# Reworking a nanobody against a beta-galactosidase C-terminal domain

The target is the C-terminal domain of a Streptomyces beta-galactosidase, and the binder is a nanobody, a single antibody domain that reaches its target mainly through three loops, CDR1, CDR2 and CDR3. Every structure and every ranking below was computed by a predictive model, and none has been tested at the bench.

Target sequence: MTGPYAGHRDVETAHRVTPDGTTLLFLLNHGARAAHLTAHAPAADLLTGKRVERGDALPLGPRSVAVLRLQ

Starting nanobody: QVQLQESGGGLVQAGGSLRLSCAASGTIYRIYFMGWYRQAPGKEREFVATIKENGSPRYADSVKGRFTISRDNAKNTVYLQMNSLKPEDTAVYYCAVFDFDLRNLRRIHLYWGQGTQVTVSS

This is the structural model for those sequences.
Amino acid sequence: MTGPYAGHRDVETAHRVTPDGTTLLFLLNHGARAAHLTAHAPAADLLTGKRVERGDALPLGPRSVAVLRLQ
Amino acid sequence: QVQLQESGGGLVQAGGSLRLSCAASGTIYRIYFMGWYRQAPGKEREFVATIKENGSPRYADSVKGRFTISRDNAKNTVYLQMNSLKPEDTAVYYCAVFDFDLRNLRRIHLYWGQGTQVTVSS
């Protein structure tokens, strides 16, 4: 994995572009420990309803997923 | 492919209640989250509530205490009980299903329903 989250060996990313042109970033933590990520762009977290800004903490629990709507 | 069937929308007076339902069918791997989102005219689609497979819910601050999300895993169905409705709750409500296969990222799918109109008159 390359990109802003590449330093987390158990965290897998995927991007999907929706028909309206927005990008969804999926972050999947396959590991047994929490991953302590940092947001690299403004986003809306679709699973919690919270907004994040660049630099905000993104804790991702073990075997958990986050779905971020970019732009 | 997963198909979503939404129901329960309509016209209601302020202070009233509605219950939305959304049933998922088709080729389902694992429905990790189900949720409700809404979009008022001229606004972006906004988060209302989600619920994990284990029943753990999350709510937007604007609906906490008034809306209750629940799911029936045997029927792959999510519900939204909306009480104490306000005119600002008026929107098209969309069901969403997050269907994941954690072993194969080609199987990460987010499915949206076609939407059901909720109109709250003052």
């Amino acid at each position: 994995m390359t990109g802003p989250y590449a330093g987390h060996r158990d965290v897998e990313t995927a991007h999907r572009v929706t028909p309206d042109g927005t990008t969804l970033l999926f972050l999947l933590n396959h590991g047994a420990r929490a991953a302590h990520l940092t947001a690299h762009a403004p986003a809306a977290d679709l699973l919690t309803g919270k907004r994040v800004e660049r630099g905000d903490a993104l804790p991702l629990g073990p075997r958990s997923v986050a779905v971020l709507r970019l732009q | 492919q997963v198909q979503l069937q939404e129901s329960g929308g309509g016209l209601v007076q302020a202070g009233g209640s509605l219950r939305l339902s959304c049933a998922a069918s088709g080729t389902i791997y694992r429905i990790y989250f189900m949720g409700w989102y809404r979009q008022a005219p001229g606004k972006e689609r906004e988060f209302v509530a989600t619920i994990k497979e284990n029943g753990s819910p999350r709510y937007a601050d604007s609906v906490k205490g008034r809306f209750t999300i629940s799911r029936d895993n045997a029927k792959n169905t999510v519900y939204l009980q909306m009480n104490s409705l306000k005119p600002e709750d008026t929107a098209v409500y969309y069901c969403a299903v997050f269907d994941f296969d954690l072993r194969n990222l080609r199987r990460i799918h987010l499915y949206w329903g076609q939407g059901t109109q909720v109109t709250v008159s003052s």

Residues are numbered sequentially along each chain as shown, not by an antibody scheme.

The site on the target is largely a strand surface. Its middle is greasy, with Leu24, Phe26, Leu28, Val65 and Val67, and a neighboring loop adds Leu46, Leu47 and Thr48. Polar and charged groups lie around this patch: Arg9, Glu12, Arg16, His30, Arg63 and Ser64. In the starting model, the nanobody covered the greasy middle with Phe98, Phe100, Leu102, Leu105, Ile108 and Leu110 from CDR3. Tyr32 and Phe33 from CDR1 sat against the target's Val65 and Leu47, while Thr50 in CDR2 and the framework residues Tyr37 and Phe47 held the 46–49 loop.

Each step below altered the best design so far, called the incumbent.

## 1. Phe33Leu

This step made one replacement in CDR1 of the starting design, Phe33Leu. As a result of Phe33Leu, predicted affinity decreased, and the starting design remained the incumbent. Phe33 had rested against the target's Leu47, whereas the model could not place Leu33 with confidence. Leucine is greasy too, but smaller and without an aromatic ring, which may be why it was a poor substitute.

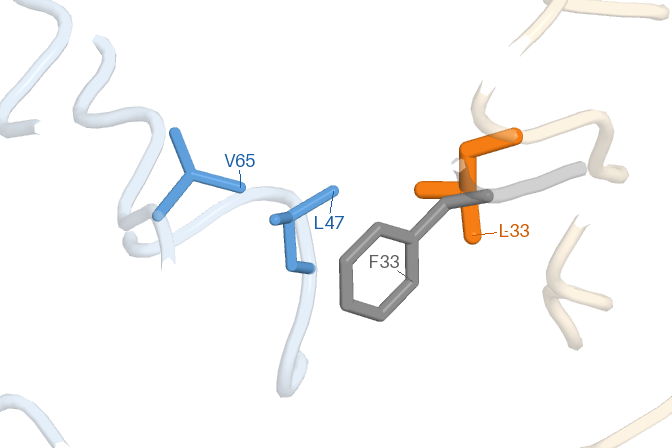
Close-up of Phe33Leu, with the old side chain gray, the new one orange, and the target's Leu47 and Val65 blue. Only one of the repeated predictions is pictured each time, with dashes for its possible hydrogen bonds; the discussion ignores those that don't recur across predictions.

## 2. Phe33Met and Leu102Tyr

Two replacements were made together, Phe33Met in CDR1 and Leu102Tyr in CDR3. For this variant, predicted target affinity versus the incumbent was lower, so neither was kept. Phe33 had covered the target's Leu47 and Leu102 had covered its Leu28; neither new side chain was positioned reliably. Methionine lacks the aromatic ring of phenylalanine, which may have hurt, but the pair cannot be separated.

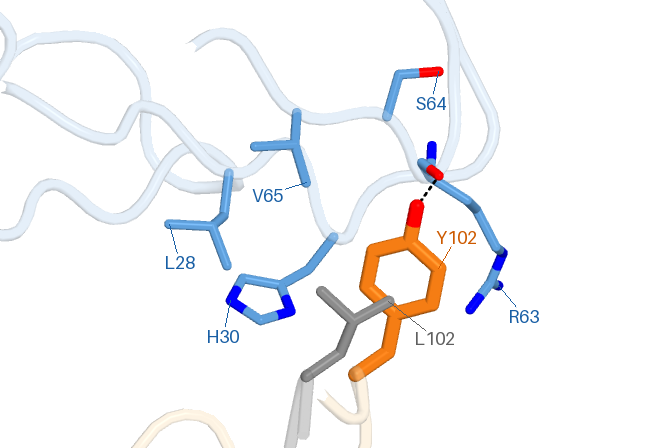
Close-up of Leu102Tyr, with the target's Leu28, His30, Arg63, Ser64 and Val65 drawn.

## 3. Phe100Trp and Leu105Arg

Both replacements fell in CDR3: Phe100Trp and Leu105Arg. The outcome of the pair was a predicted gain in binding to the target, and the double variant became the incumbent. Phe100 had touched only the target's Val65, while Trp100 spread over Leu28, His30, Arg63, Ser64 and Val65. Leu105 had met Glu12 and Leu28 and made a backbone hydrogen bond to Arg16; Arg105 had no lasting contact. Elsewhere, the binder's Lys52 gained Leu47 and Leu110 gained Phe26, while Leu102 lost Leu28. The larger aromatic surface of tryptophan probably helped, though no variant tested it alone.

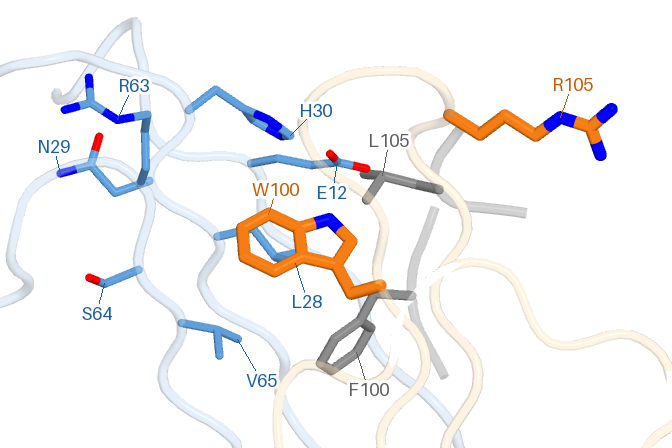
Close-up of Phe100Trp and Leu105Arg, with the target's Glu12, Leu28, Asn29, His30, Arg63, Ser64 and Val65 drawn.

## 4. Arg106Thr

Here Arg106Thr replaced a charged CDR3 residue with a small polar one. As a result of Arg106Thr, predicted affinity held, and the incumbent stayed as it was. Neither Arg106 nor Thr106 kept a lasting contact with the target. With nothing at stake there, a neutral result is unsurprising.

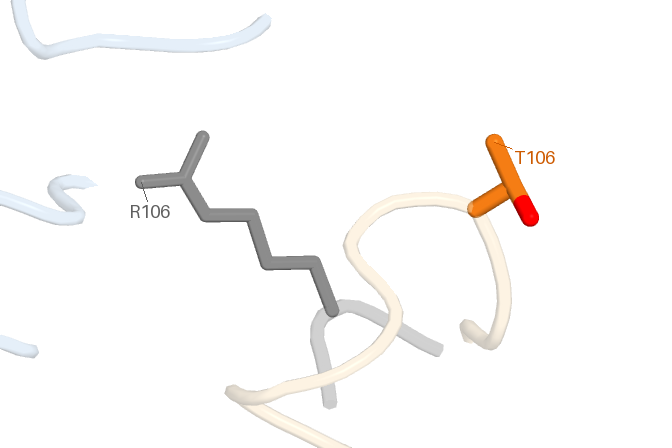
Close-up of Arg106Thr, the old binder laid onto the new pose, with no target residue near enough to be drawn.

## 5. Ile108Tyr and Leu110Glu

Late in CDR3, Ile108Tyr and Leu110Glu were introduced together. For this variant, predicted target affinity versus the incumbent was far lower, and both were dropped. Ile108 had covered the target's Phe26 and Leu28 and made a backbone hydrogen bond to Arg16, while Leu110 had also lain against Phe26. The model gave neither replacement a dependable position. A negative charge beside Phe26 is a likely problem, but the share owed to Tyr108 is unknown.

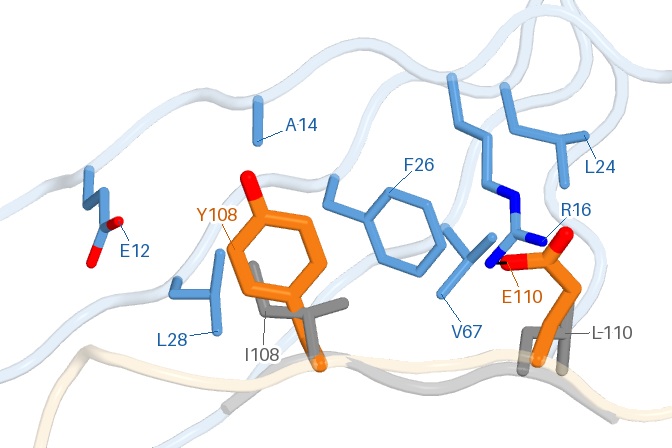
Close-up of Ile108Tyr and Leu110Glu, with the target's Glu12, Ala14, Arg16, Leu24, Phe26, Leu28 and Val67 drawn.

## 6. Phe98Asn

The single replacement was Phe98Asn, near the start of CDR3. The outcome of Phe98Asn was a large predicted loss of binding to the target, and the incumbent was retained. Phe98 had nestled among the target's Phe26, Val65 and Val67, but Asn98 could not be placed with any certainty. Asparagine is small and polar, a poor match for such greasy neighbors, which plausibly accounts for the drop.

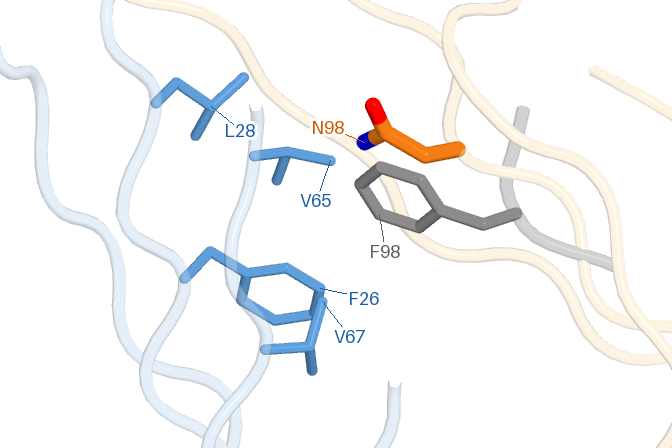
Close-up of Phe98Asn, with the target's Phe26, Leu28, Val65 and Val67 drawn.

## 7. Tyr32Ala

In CDR1, Tyr32Ala cut a large side chain back to a methyl group. As a result of Tyr32Ala, predicted affinity decreased, so Tyr32 stayed in the incumbent. Tyr32 had lain across the target's Ser64 and Val65; Ala32 only grazed Val65. The lost contact surface is the simplest explanation.

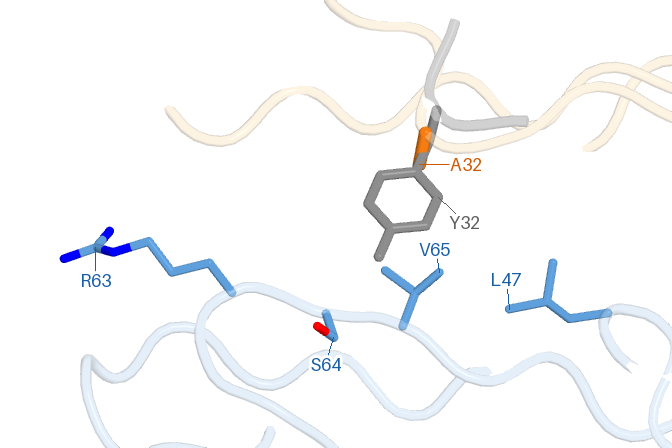
Close-up of Tyr32Ala, with the target's Leu47, Arg63, Ser64 and Val65 drawn.

## 8. Tyr32Phe and Phe98Tyr

This step combined Tyr32Phe in CDR1 with Phe98Tyr in CDR3, in effect moving a hydroxyl group from one position to the other. For this variant, predicted target affinity versus the incumbent was far lower, and it was set aside. Tyr32 had contacted the target's Ser64 and Val65, and Phe98 its Phe26, Val65 and Val67. Neither replacement settled into a trustworthy pose. A polar hydroxyl at position 98 may suit those greasy residues badly, but the effects of the two changes remain tangled.

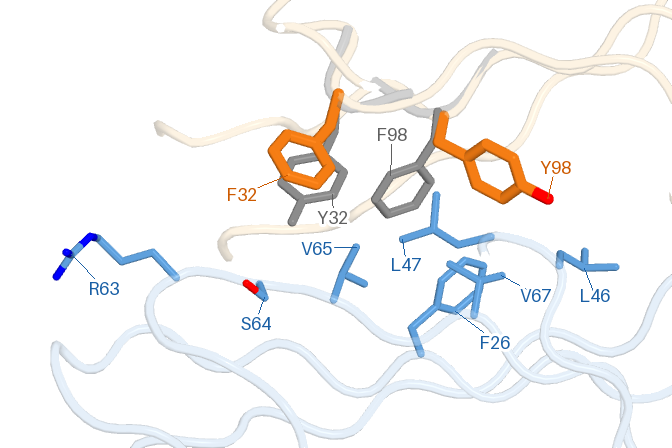
Close-up of Tyr32Phe and Phe98Tyr, the variant laid onto the earlier design's pose, with the target's Phe26, Leu46, Leu47, Arg63, Ser64, Val65 and Val67 drawn.

## 9. Phe33Arg

Position 33 in CDR1 was changed again, this time by Phe33Arg. The outcome of Phe33Arg was a large predicted loss of binding to the target, and the incumbent kept its phenylalanine. Phe33 had been in contact with the target's Leu47 and Val67, while Arg33 had no reliable placement. A positive charge gains little from two greasy side chains, a likely reason for the loss.

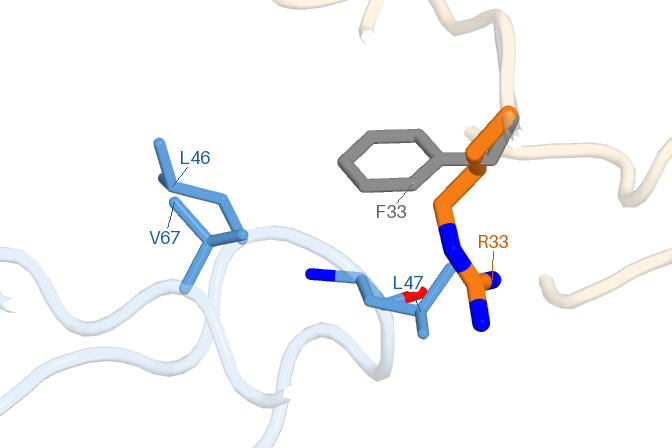
Close-up of Phe33Arg, the variant laid onto the earlier design's pose, with the target's Leu46, Leu47 and Val67 drawn.

## 10. Ile108Arg

This step tested Ile108Arg alone in CDR3. As a result of Ile108Arg, predicted affinity held, and the incumbent kept Ile108. The isoleucine had covered the target's Phe26 and Leu28, with a backbone hydrogen bond to Arg16. Arg108 gave up Phe26 and that bond, but stayed on Leu28, reached Glu12 and Ala14, and formed a salt bridge with Glu12. The new charge pairing may have offset what was lost.

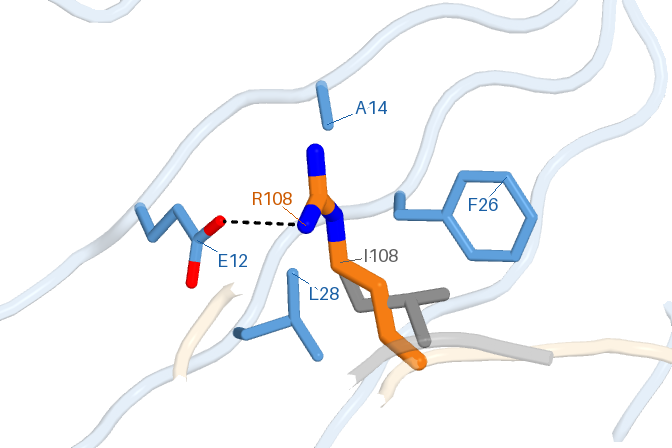
Close-up of Ile108Arg, with the target's Glu12, Ala14, Phe26 and Leu28 drawn.

## 11. Arg58Tyr

The replacement was Arg58Tyr, at the edge of CDR2. For this variant, predicted target affinity versus the incumbent was higher, and Tyr58 was carried forward in the new incumbent. Arg58 had leaned on the target's Thr48 while sitting close to Lys50, another positive charge. Tyr58 kept Thr48 and added Leu47. Removing the like-charge pair and adding aromatic surface both fit the gain.

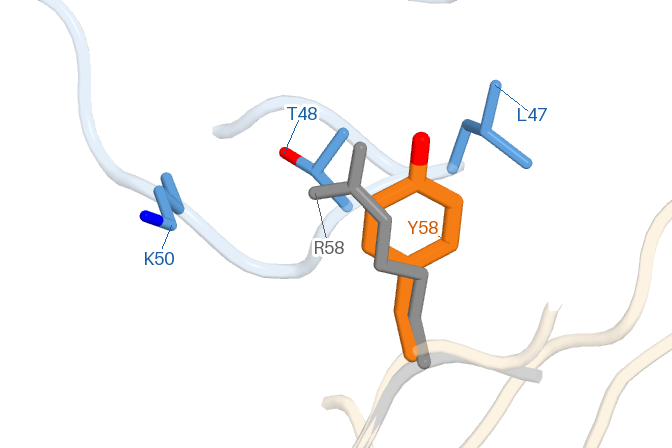
Close-up of Arg58Tyr, with the target's Leu47, Thr48 and Lys50 drawn.

## 12. Leu102Phe

In CDR3, Leu102Phe exchanged one greasy side chain for a larger, aromatic one. The outcome of Leu102Phe was a large predicted gain in binding to the target, and the variant became the incumbent. Leu102 had touched the target's Arg63; Phe102 kept that contact and added a backbone hydrogen bond to His30. Elsewhere, Phe47 gained Leu47, Arg105 made a side-chain hydrogen bond to the backbone of Arg9, and the backbone of Arg106 bonded to Glu12, while Trp100 lost Ser64. The added bonds suggest a better-seated loop.

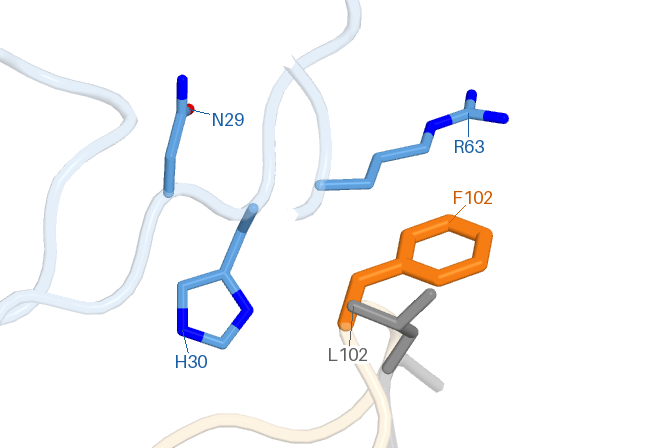
Close-up of Leu102Phe, with the target's Asn29, His30 and Arg63 drawn.

## 13. Arg105Lys

Arg105Lys kept the positive charge at this CDR3 position but changed the group carrying it. As a result of Arg105Lys, predicted affinity held, and the incumbent kept Arg105. Both side chains lay against the target's His30, but Lys105 lacked the hydrogen bond to the backbone of Arg9, and the binder's Phe47 lost Leu47. Those contacts appear to have counted for little in the ranking.

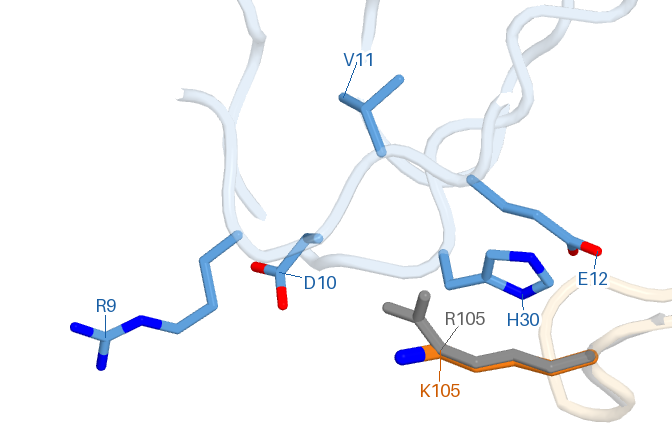
Close-up of Arg105Lys, with the target's Arg9, Asp10, Val11, Glu12 and His30 drawn.

## 14. Phe98Ile

Phe98Ile put a smaller greasy residue at the CDR3 position tested earlier with asparagine and tyrosine. For this variant, predicted target affinity versus the incumbent was far lower, and Phe98 stayed. Phe98 had contacted the target's Phe26, Leu28, Val65 and Val67; Ile98 met only Leu47. Tyr32 gained a hydrogen bond to the backbone of Val65 and Trp100 regained Ser64, but Phe33 lost Val67, Tyr58 lost Leu47 and Arg105 lost its bond to Arg9. Isoleucine is probably too small to fill the place of phenylalanine.

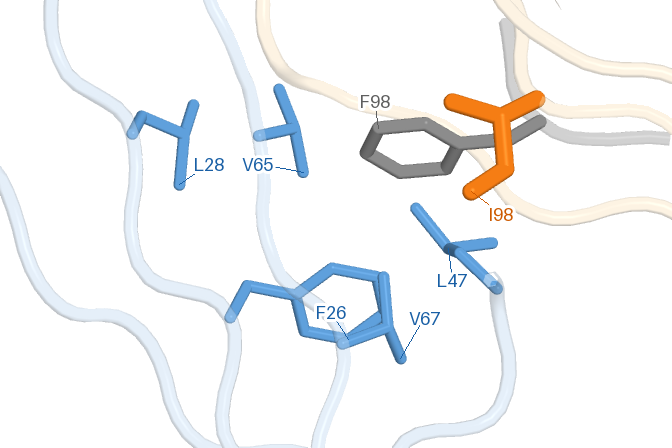
Close-up of Phe98Ile, with the target's Phe26, Leu28, Leu47, Val65 and Val67 drawn.

## 15. Phe33Tyr and Phe102Pro

Two replacements were paired, Phe33Tyr in CDR1 and Phe102Pro in CDR3. The outcome of the pair was a large predicted loss of binding to the target, leaving the incumbent in place. Tyr33 stayed on the target's Leu47 but lost Val65 and Val67. Pro102 still touched Arg63 without the backbone hydrogen bond to His30. Phe98 also left Phe26 and Leu28 for Leu47. Proline has no backbone N–H to offer and is not aromatic, so it may have contributed, but the pair leaves the blame unassigned.

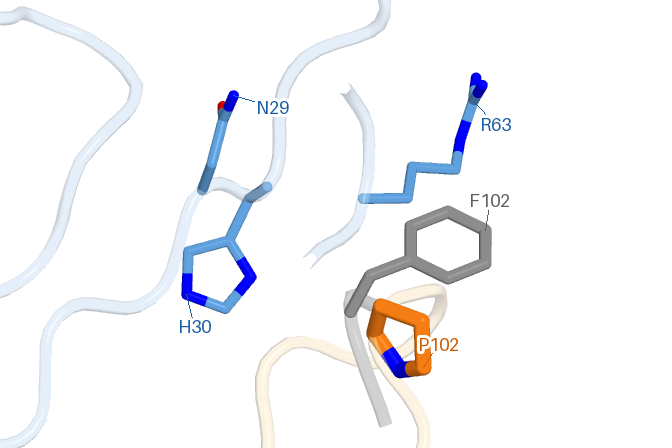
Close-up of Phe102Pro, with the target's Asn29, His30 and Arg63 drawn.

## 16. Arg106Asp

Arg106Asp reversed the charge at this CDR3 position. As a result of Arg106Asp, predicted affinity held, and the incumbent kept Arg106. The backbone hydrogen bond to the target's Glu12 survived, although Asp106 now sat near that residue's like charge. Arg45 gained a backbone bond to Arg69, while Phe98 lost Val67. Since the backbone makes the contact at position 106, the side chain may matter little.

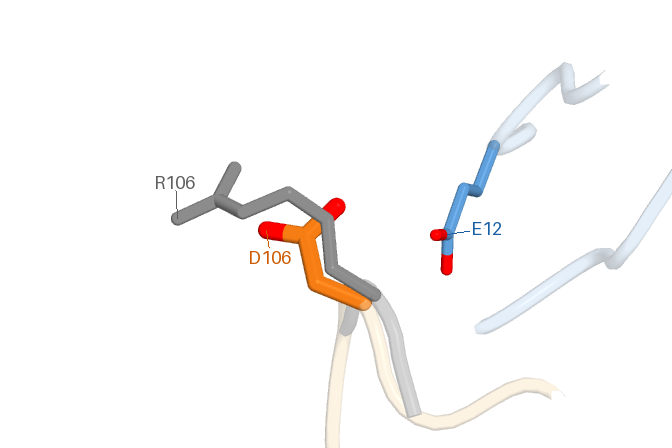
Close-up of Arg106Asp, with the target's Glu12 drawn.

## 17. Trp100Phe and Leu110Arg

In CDR3, Trp100Phe and Leu110Arg were made together. For this variant, predicted target affinity versus the incumbent was far lower, and neither was adopted. Trp100 had covered the target's Leu28, His30, Arg63 and Val65, while Leu110 had only brushed Leu24, Phe26 and Leu46. Neither new residue was confidently positioned. A smaller ring at 100 and a charge near greasy residues at 110 are both plausible faults, and this step cannot rank them.

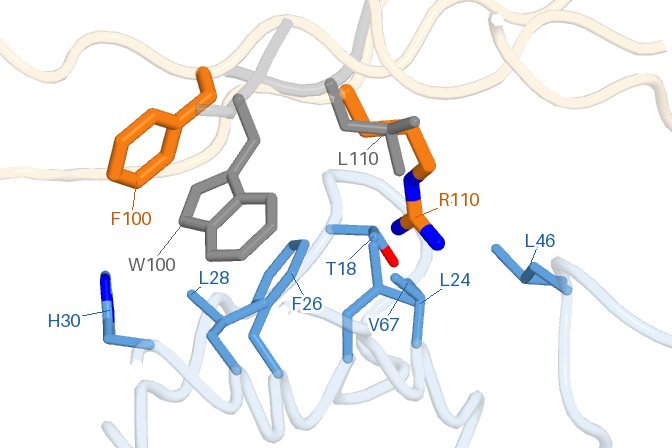
Close-up of Trp100Phe and Leu110Arg, the variant laid onto the earlier design's pose, with the target's Thr18, Leu24, Phe26, Leu28, His30, Leu46 and Val67 drawn.

## 18. Asp101Thr

Asp101Thr removed a negative charge from CDR3. The outcome of Asp101Thr was a predicted loss of binding to the target, and the incumbent kept Asp101. Both residues made only fleeting contact with the target's His30, so the site itself does not explain the result. Tyr32 gained a hydrogen bond to Ser64 and Phe102 gained His30, but Phe98 lost Val67, and the bonds from Arg105 to Arg9 and from Arg106 to Glu12 disappeared.

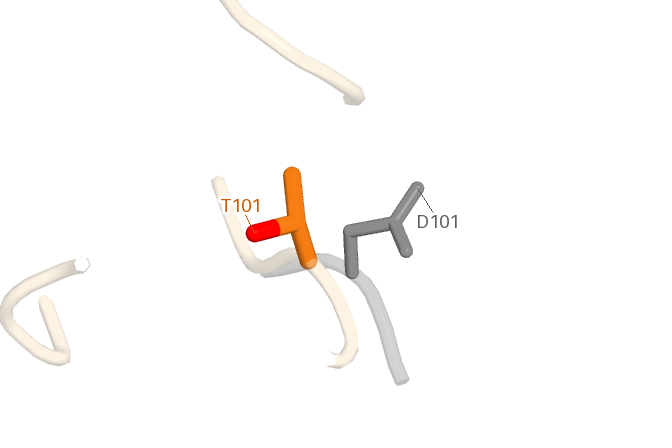
Close-up of Asp101Thr, with no target residue near enough to be drawn.

## 19. Asp101Tyr

The same CDR3 position was then given a large aromatic residue, Asp101Tyr. As a result of Asp101Tyr, predicted affinity held, and the incumbent was not replaced. Tyr101, like Asp101, barely met the target's His30. A new salt bridge between the binder's Glu44 and the target's Arg69 brought no visible benefit. Because tyrosine also lacks the negative charge, loss of charge alone does not account for the threonine result.

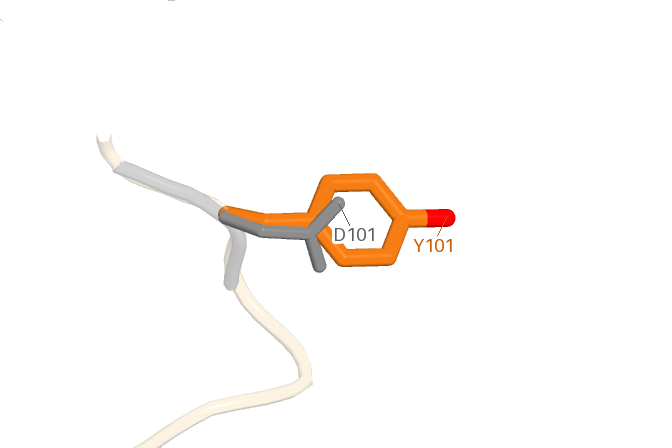
Close-up of Asp101Tyr, with no target residue near enough to be drawn.

## The best design

The best design overall was the incumbent from step 12, which carries Arg58Tyr, Phe100Trp, Leu102Phe and Leu105Arg. Its predicted affinity was far higher than that of the starting design.

Best nanobody: QVQLQESGGGLVQAGGSLRLSCAASGTIYRIYFMGWYRQAPGKEREFVATIKENGSPYYADSVKGRFTISRDNAKNTVYLQMNSLKPEDTAVYYCAVFDWDFRNRRRIHLYWGQGTQVTVSS

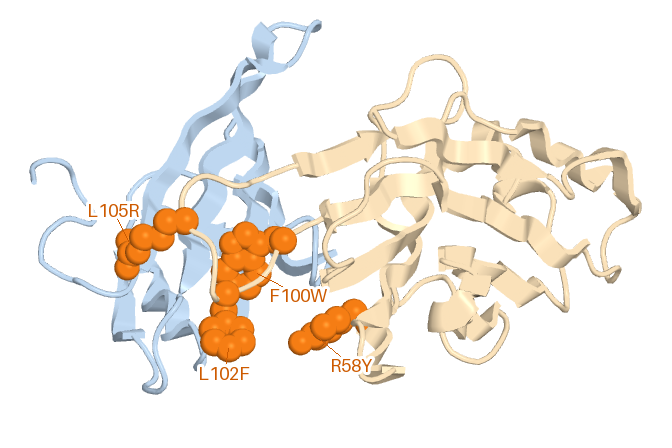
The whole final complex, with the target pale blue, the binder pale orange, and the side chains that differ from the start shown as orange spheres.

## What this target wants from a binder

The predictions favor a broad aromatic face over the target's greasy strands. Phe98 is the clearest anchor: asparagine and isoleucine each cost a great deal, so the position seems to need a side chain that is both large and nonpolar. Phe33 belongs beside Leu47, Val65 and Val67; leucine and arginine failed there on their own, while methionine and tyrosine were tested only in losing pairs. Tyr32 should keep its bulk over Ser64 and Val65.

Around that core, phenylalanine at 102 has the strongest support, as a single replacement with a large predicted gain. Tyrosine at 58 suits Leu47 and Thr48 and avoids crowding Lys50 with another positive charge. Tryptophan at 100 looks favorable, but it was always tested alongside another change.

The rim is more forgiving. Arginine and lysine ranked alike at 105, and position 106 tolerated threonine and aspartate. Position 108 accepted either greasy isoleucine or an arginine that could pair with Glu12. Position 101 accepted tyrosine but not threonine, for reasons the contacts leave open.

What to avoid, on these predictions, is shrinking or charging the residues that cover the greasy center. Charges at 110 are also suspect, though they appeared only in losing pairs.